Side-chain substitutions in a minibinder for a CENP-V/GFA domain protein

A loop proline, followed by a glycine, is the landmark of this site, which also takes in two aromatic rings, several glutamates and a second loop. The target is a CENP-V/GFA domain-containing protein from Gammaproteobacteria, possibly just one domain of it. All structures and changes in binding here are computed, not measured.

Target sequence: MYQGSCLCGDVQYKVDENITQIECCHCLTCRKAHASAFAMGVTIAKSSFSLIGGAESLKEFESSPGKFRVFCKNCGSHLYAYRVTEPSLIRLRPACLDTDLSSFAVKHIHCENRIVL

Starting minibinder, 63 residues: GRLLTEQEIRETVEMLERKVEEADSEEEKDAFRKMIVIVREDGSRMTMELVMEMIRFYMARLQ

Computed backbone of the complex, before any changes:
């Protein structure tokens, strides 16, 4: 059982699924959407995700046909994404978890557009 | 449900194209255009049930 929240605390959630690996996506869309070198994600069952509070503070952006990125409208924290063609899954943004992320394996994907630092 | 055949994908795209022409607003047209892209790119991994679910999803958001 994991818990997470947005920066301002309005959105709070729990995850009842074991997470073993996270992905760091370096594609241009993720870089622009997250204003960062990459976006962290982990695909989980939607049924494993539960809002504790703050549903009214969530806002969605359709970044490409059928792909929605969900964030807190008050503070901007990205919380998860989903595809309409995969209604049983969400892509959680694990950077908002209260868990120490160093325990997870990490995979880097779509590195062809990575920022070279 | 079973996955769409190539003929069913074509027929679904054609139906959605007619909906674009028939739509009264740009928001409605844009929703159908997005659905056309989805079916062209992902249709071979969709069932008709998922197509209907997708249409309901986009139509609900217009309300």
């Amino acid at each position: 059982m994991y818990q997470g929240s947005c920066l301002c605390g309005d959105v709070q959630y729990k995850v009842d699924e074991n997470i073993t690996q996270i992905e760091c996506c370096h594609c241009l869309t993720c870089r622009k959407a997250h204003a960062s070198a990459f976006a962290m994600g982990v695909t989980i069952a939607k049924s494993s995700f539960s809002l504790i509070g703050g549903a009214e503070s969530l806002k969605e952006f359709e970044s490409s046909p059928g792909k929605f990125r969900v964030f807190c409208k008050n503070c901007g924290s990205h919380l998860y994404a989903y595809r309409v063609t995969e209604p049983s899954l969400i892509r959680l943004r694990p950077a908002c978890l209260d868990t120490d992320l160093s325990s997870f394996a990490v995979k880097h994907i779509h590195c062809e557009n990575r920022i070279v630092l | 449900g079973r996955l769409l055949t190539e003929q069913e994908i074509r027929e679904t795209v054609e139906m959605l194209e007619r909906k674009v022409e028939e739509a009264d607003s740009e928001e409605e047209k844009d929703a159908f255009r997005k659905m056309i892209v989805i079916v062209r790119e992902d249709g071979s991994r969709m069932t008709m049930e998922l197509v209907m679910e997708m249409i309901r999803f986009y139509m609900a958001r217009l309300q």

On the target, E60, E62, F68, Y82 and R83 lie in strands. One loop carries P65 and G66, and another runs from V84 through T85 and E86 to P87. The binder meets them with helix 2, helix 3 and the loop between. Substitutions always belong to the binder. Each candidate is built from and compared with the working design, the best so far, which is initially the starting sequence.

Candidate 1. Y58→S and R61→F both alter helix 3. Y58 lies against target E62 and hydrogen-bonds to it and to the G66 backbone, while R61 forms a salt bridge with target E60 and leans on F68. With these substitutions, the complex is predicted to form much less readily. No reliable binding arrangement emerges. Serine is probably too short to replace tyrosine, and phenylalanine has no charge to offer E60, but their effects cannot be separated.

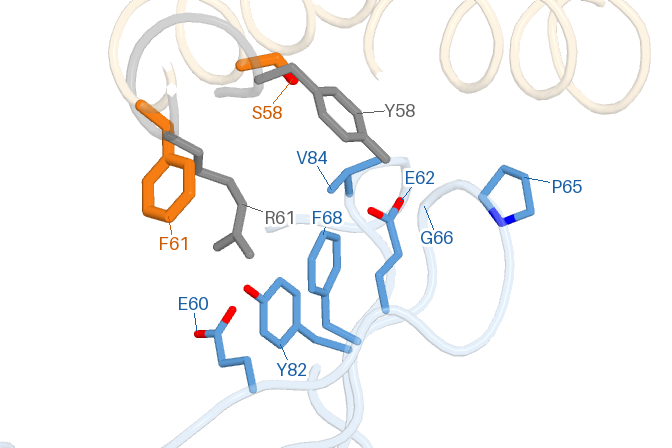
Y58→S and R61→F laid onto the earlier pose near target E60, E62, G66 and F68, with old side chains gray, new ones orange and target residues blue. Throughout, dashed lines are the polar contacts of just the one model drawn; the text counts only contacts that most of the models share.

Candidate 2. I38→P changes a helix 2 residue that covers target P65 and G66, and R61→L changes the partner of target E60. Set against the working design, this candidate is judged far worse in predicted binding. Its placement is uncertain. Proline lacks the backbone NH that a helix uses for hydrogen bonding, and leucine cannot form a salt bridge, so either could be responsible.

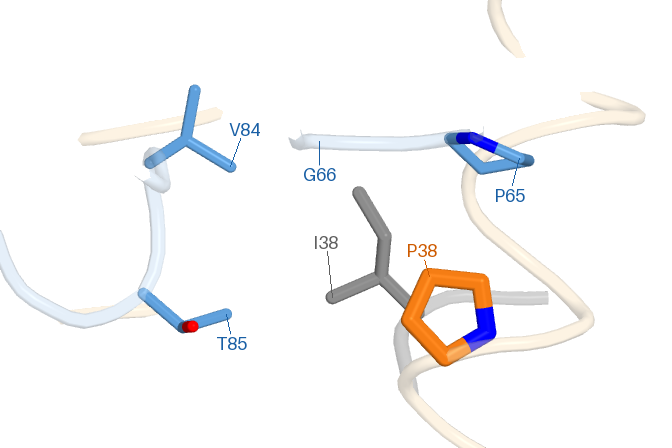
I38→P laid onto the earlier pose, with target P65, G66, V84 and T85.

Candidate 3. D42→T replaces a helix 2 residue that only grazes target T85. F57→V replaces the helix 3 ring that nestles against target F68, Y82 and V84. The computed call is a large loss, with no dependable docking. F57 is the likelier cause, since valine is much smaller and suits a helix less well, although it is not tested alone.

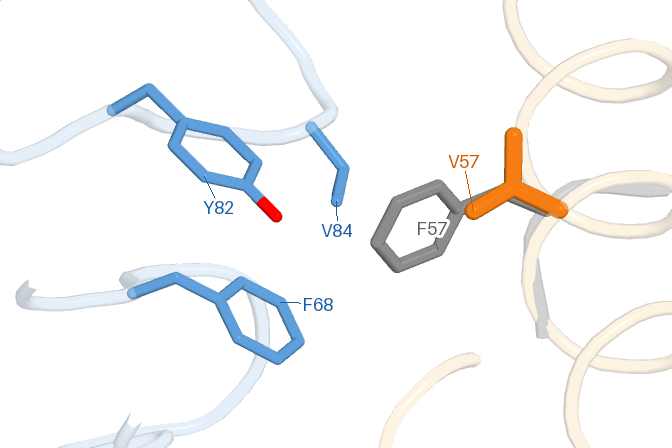
F57→V laid onto the earlier pose, with target F68, Y82 and V84.

Candidate 4. K34→R changes a helix 2 lysine that rests on target E62 and P65 and pairs with the charge of E62. M46→L changes a loop residue touching target T85. Relative to the working design, the prediction is far worse. R34 keeps the salt bridge but loses the packing. L46 still meets T85, while binder L50 no longer does. Charge and hydrophobicity are conserved, so side-chain shape may matter, though these modest changes hardly explain so large a drop.

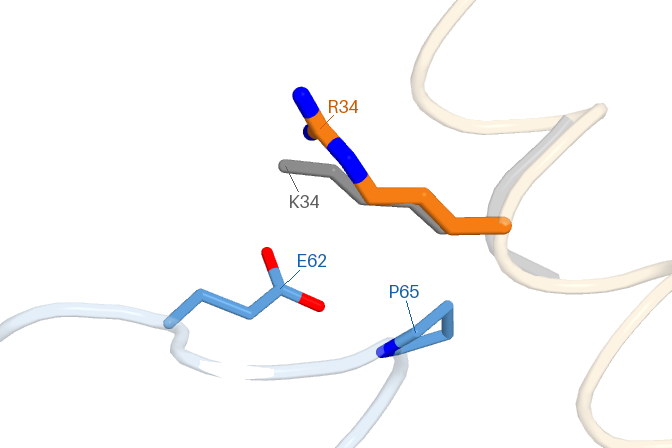
K34→R beside target E62 and P65.

Candidate 5. L50→Q and R61→H alter helix 3, where L50 sits against target T85 and P87, and R61 reaches E60 and F68. This is likely a much poorer binder than the working design. Q50 only brushes T85, and H61 makes no lasting contact. Glutamine is presumably too polar to pack as leucine does, while histidine is shorter than arginine and usually uncharged.

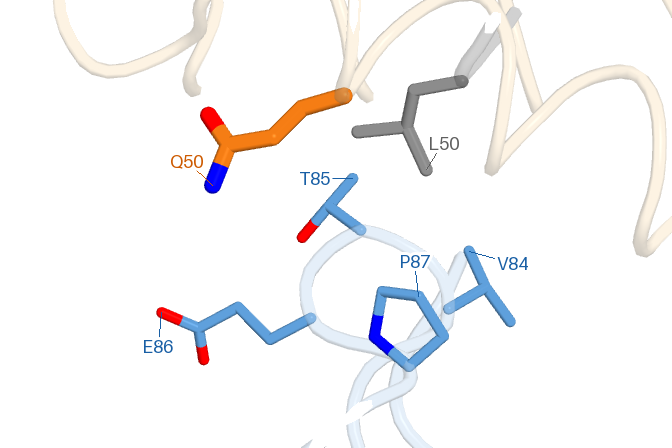
L50→Q beside the target loop from V84 to P87.

Candidate 6. V37→A shortens a helix 2 residue touching target P65, and D42→E lengthens the one at the fringe of target T85. Predicted affinity stands about level with that of the working design, which is kept. A37 still touches P65, and E42 now lies against T85 and hydrogen-bonds to it. Both positions may be tolerant, or a small loss may cancel a small gain.

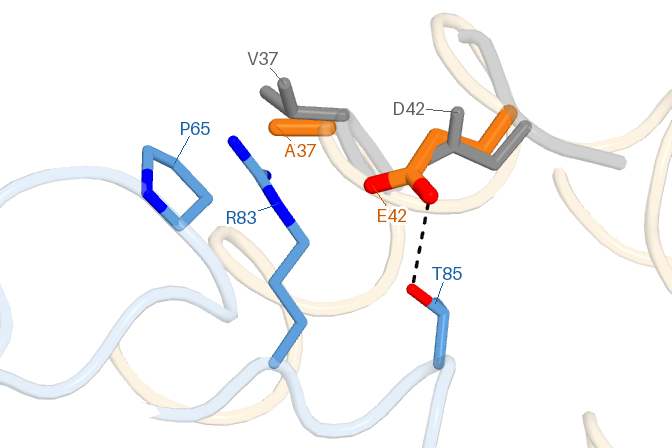
D42→E and V37→A, with target P65, R83 and T85.

Candidate 7. K34→Y and L50→H put rings in place of the lysine at target E62 and P65 and the leucine at target T85 and P87. The complex is expected to form far less readily, and the modelling finds no convincing fit. Tyrosine gives up the salt bridge, and histidine brings polarity to a nonpolar contact; both plausibly contribute.

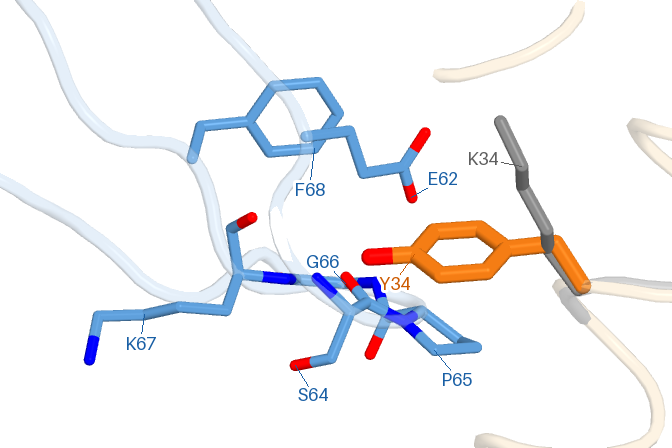
K34→Y laid onto the earlier pose, with target E62, P65, F68 and nearby residues.

Candidate 8. L50→F and F57→L exchange two helix 3 side chains, the leucine on target T85 and P87 and the phenylalanine on target F68, Y82 and V84. Compared with the working design, modelled binding is judged much worse. No trustworthy arrangement is found. The binder's composition is unchanged, which suggests that it matters where the flat ring and the aliphatic chain each sit.

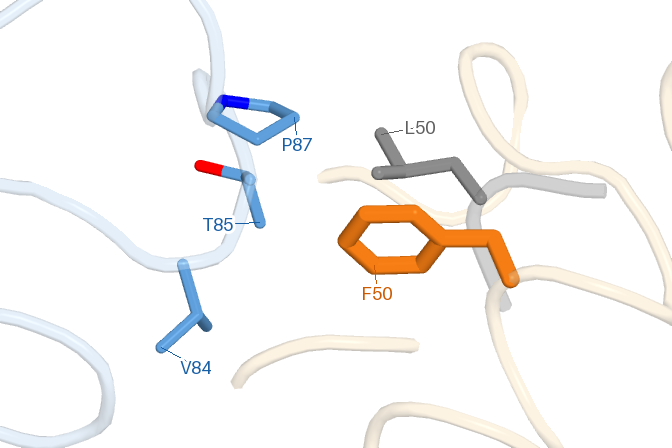
L50→F beside target V84, T85 and P87.

Candidate 9. L50→K puts a charge at the contact with target T85 and P87. F57→Y adds a hydroxyl to the ring facing target F68, Y82 and V84. The predicted call is a heavy loss, and the binding geometry is unresolved. Shielding either polar group from water could be costly. Since lysine may account for the whole result, the evidence against tyrosine is weak.

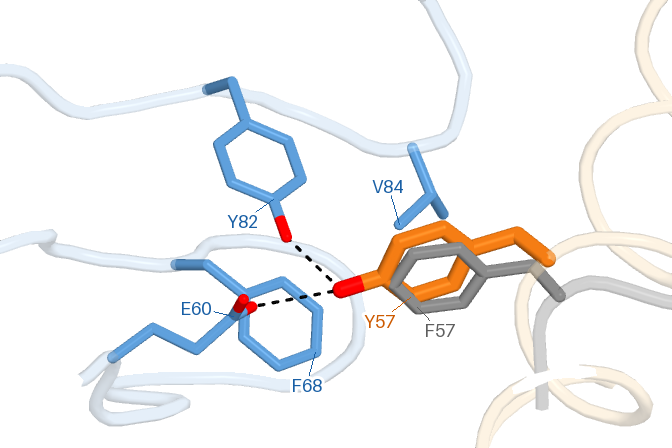
F57→Y among target E60, F68, Y82 and V84.

Candidate 10. K34→H and L50→S again change the binder's contacts with target E62 and P65 and with T85 and P87. The computed comparison puts this candidate far behind the working design, without a credible docked structure. Histidine probably cannot stand in for lysine's charge and reach, and serine offers little nonpolar surface.

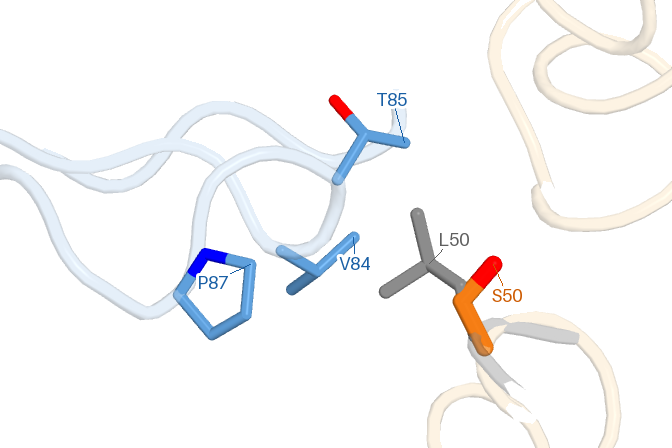
L50→S laid onto the earlier pose, with target V84, T85 and P87.

Candidate 11. M54→L changes the helix 3 residue resting on target V84, and R61→Q changes the one paired with target E60. The result is likely a far weaker binder, and its position on the target is unclear. Glutamine can hydrogen-bond but carries no charge. Every replacement of R61 so far accompanies a large predicted loss, so this says little about leucine at 54.

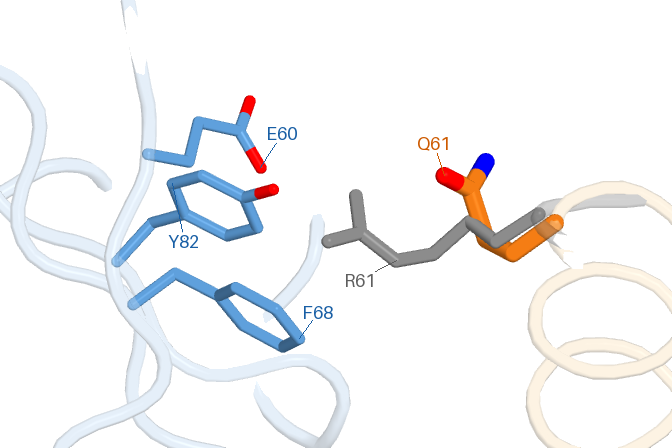
R61→Q laid onto the earlier pose, with target E60, F68 and Y82.

Candidate 12. E53→Y enlarges a helix 3 residue that just reaches target P87, and R61→M replaces the arginine at target E60 and F68. Expected affinity falls well below that of the working design, with no settled placement. Methionine is long and flexible like arginine but neutral, which again points to the charged tip, although the new tyrosine may also interfere.

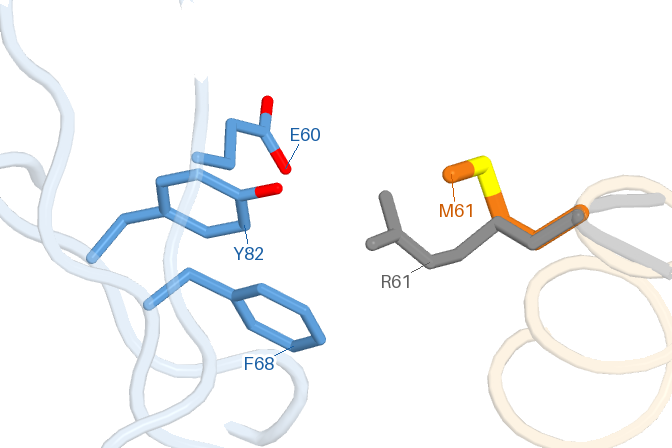
R61→M laid onto the earlier pose, with target E60, F68 and Y82.

Candidate 13. L50→Y and E53→A lie one helical turn apart, where L50 covers target T85 and P87 and E53 skims P87. The complex is predicted to form much less readily, and no firm arrangement results. Since E53 makes so little contact, the likelier explanation is that a rigid ring fits poorly at 50, consistent with the histidine and phenylalanine candidates.

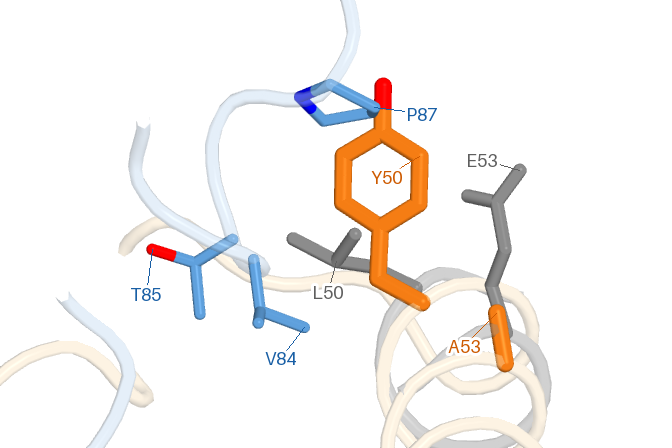
L50→Y and E53→A beside target V84, T85 and P87.

Candidate 14. I38→F enlarges the residue on target P65 and G66, and E53→Y enlarges the one at the edge of target P87. Against the working design, computed binding is judged far worse. The docking is unreliable. Either ring could crowd its target loop and hold the helices away from the surface.

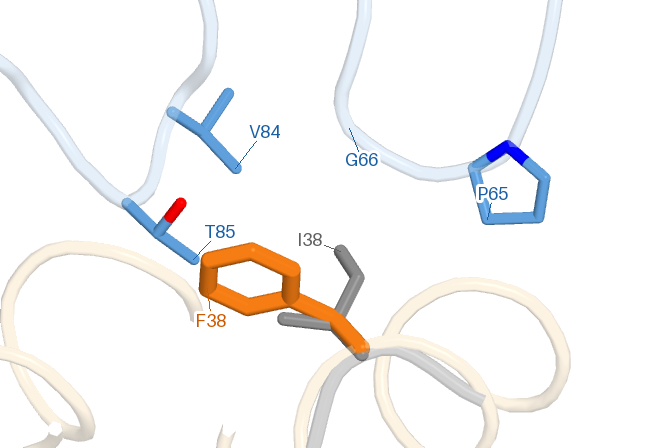
I38→F laid onto the earlier pose, with target P65, G66, V84 and T85.

Candidate 15. V37→S makes a contact with target P65 polar. Y58→F removes the hydroxyl from the tyrosine that hydrogen-bonds to target E62 and the G66 backbone. The modelled call is a large loss. The binder shifts: S37 still meets P65, but F58 has only glancing contact with E62 and G66, and binder I38 leaves G66. The hydroxyl probably helps fix the binder in place, though serine may share the blame.

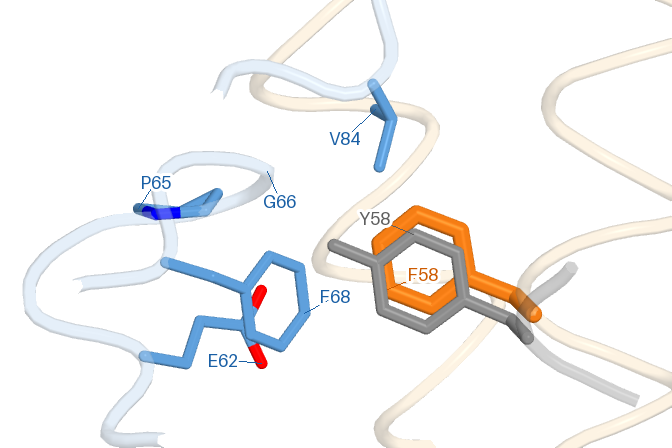
Y58→F with target E62, P65, G66, F68 and V84.

Candidate 16. G43→E changes a loop residue with no lasting target contact, and E53→N shortens and neutralizes the residue skimming target P87. The prediction is better than for the working design, and both substitutions are carried forward. N53 hydrogen-bonds to the target's T85 backbone and lies against T85 and P87, while E43 stays out of contact. Meanwhile binder M46 leaves T85, L50 leaves P87, and R45 approaches the like-charged target R83. A short amide plausibly suits this backbone as alanine and tyrosine cannot, but E43 may also help by shaping the binder's loop.

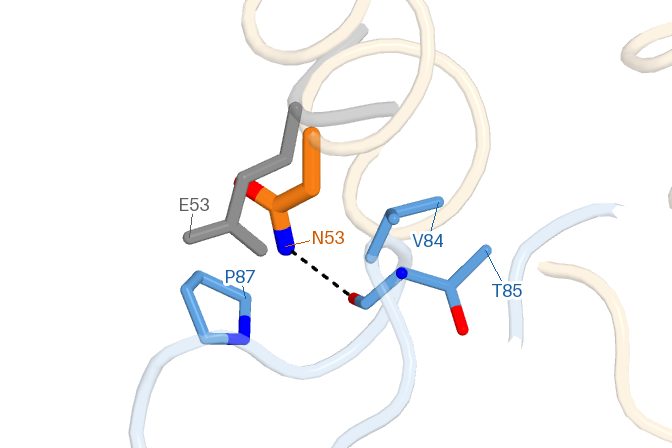
E53→N with target V84, T85 and P87, the old binder laid onto the new pose.

Candidate 17. R40→K changes a helix 2 residue with no persistent target contact. L50→M changes the leucine that now touches only target T85. This is likely a better binder than the working design, and both substitutions are kept. K40 remains clear of the target and M50 rests on T85, so the contacts at these positions do not explain the gain. Flexible, nonpolar methionine may fit where rings and polar chains apparently do not, but it is tried only with K40 and after N53 is in place.

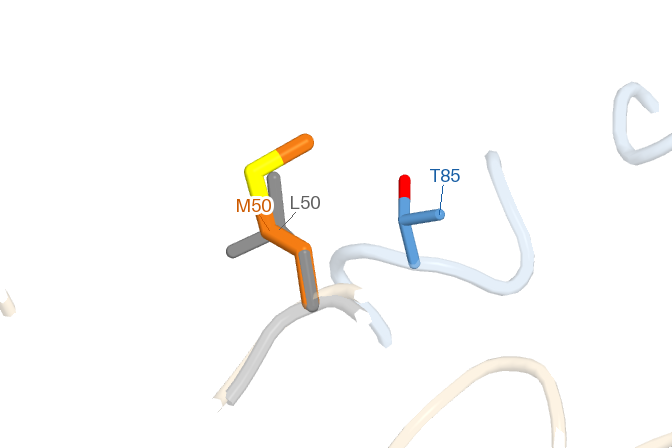
L50→M beside target T85.

The best design overall is candidate 17, which carries R40→K, G43→E, L50→M and E53→N. It is predicted to bind far better than the start, and its interface is modelled with confidence. In that model, binder R45 forms a salt bridge with target E86 while remaining near R83. R61 keeps E60 and hydrogen-bonds to Y82, whereas its contact with F68 and that of M54 with V84 no longer appear.

Final sequence: GRLLTEQEIRETVEMLERKVEEADSEEEKDAFRKMIVIVKEDESRMTMEMVMNMIRFYMARLQ

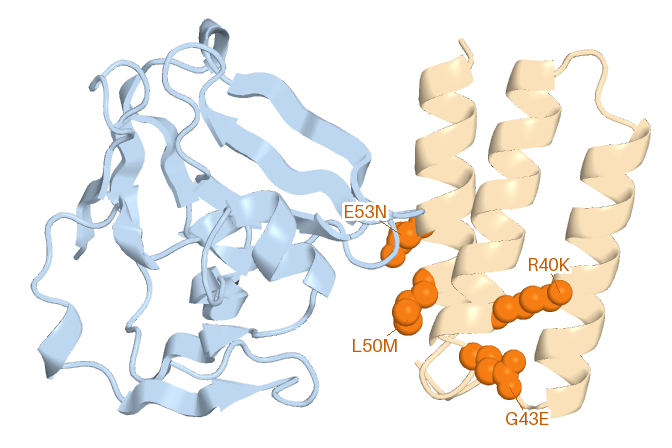
The whole final complex, with the target pale blue, the binder pale orange and the side chains that differ from the start as orange spheres.

What does this target want? Every candidate changes two positions, so the preferences are inferences. The predictions favor positive charges opposite the target's strand glutamates, with binder K34 at E62 and R61 at E60. They favor phenylalanine at 57 against target F68, Y82 and V84, and tyrosine at 58 to hydrogen-bond with E62 and G66. Over target P65 they favor isoleucine at 38 and valine, or perhaps alanine, at 37. At the target's T85 loop they favor asparagine at 53 to meet the backbone, with methionine or leucine at 50. They weigh against replacing K34, even with arginine, losing the charge at 61, shrinking F57 or removing the hydroxyl of Y58. They also discourage proline at 38, rings at 38, 50 or 53, and polar or charged side chains at 50.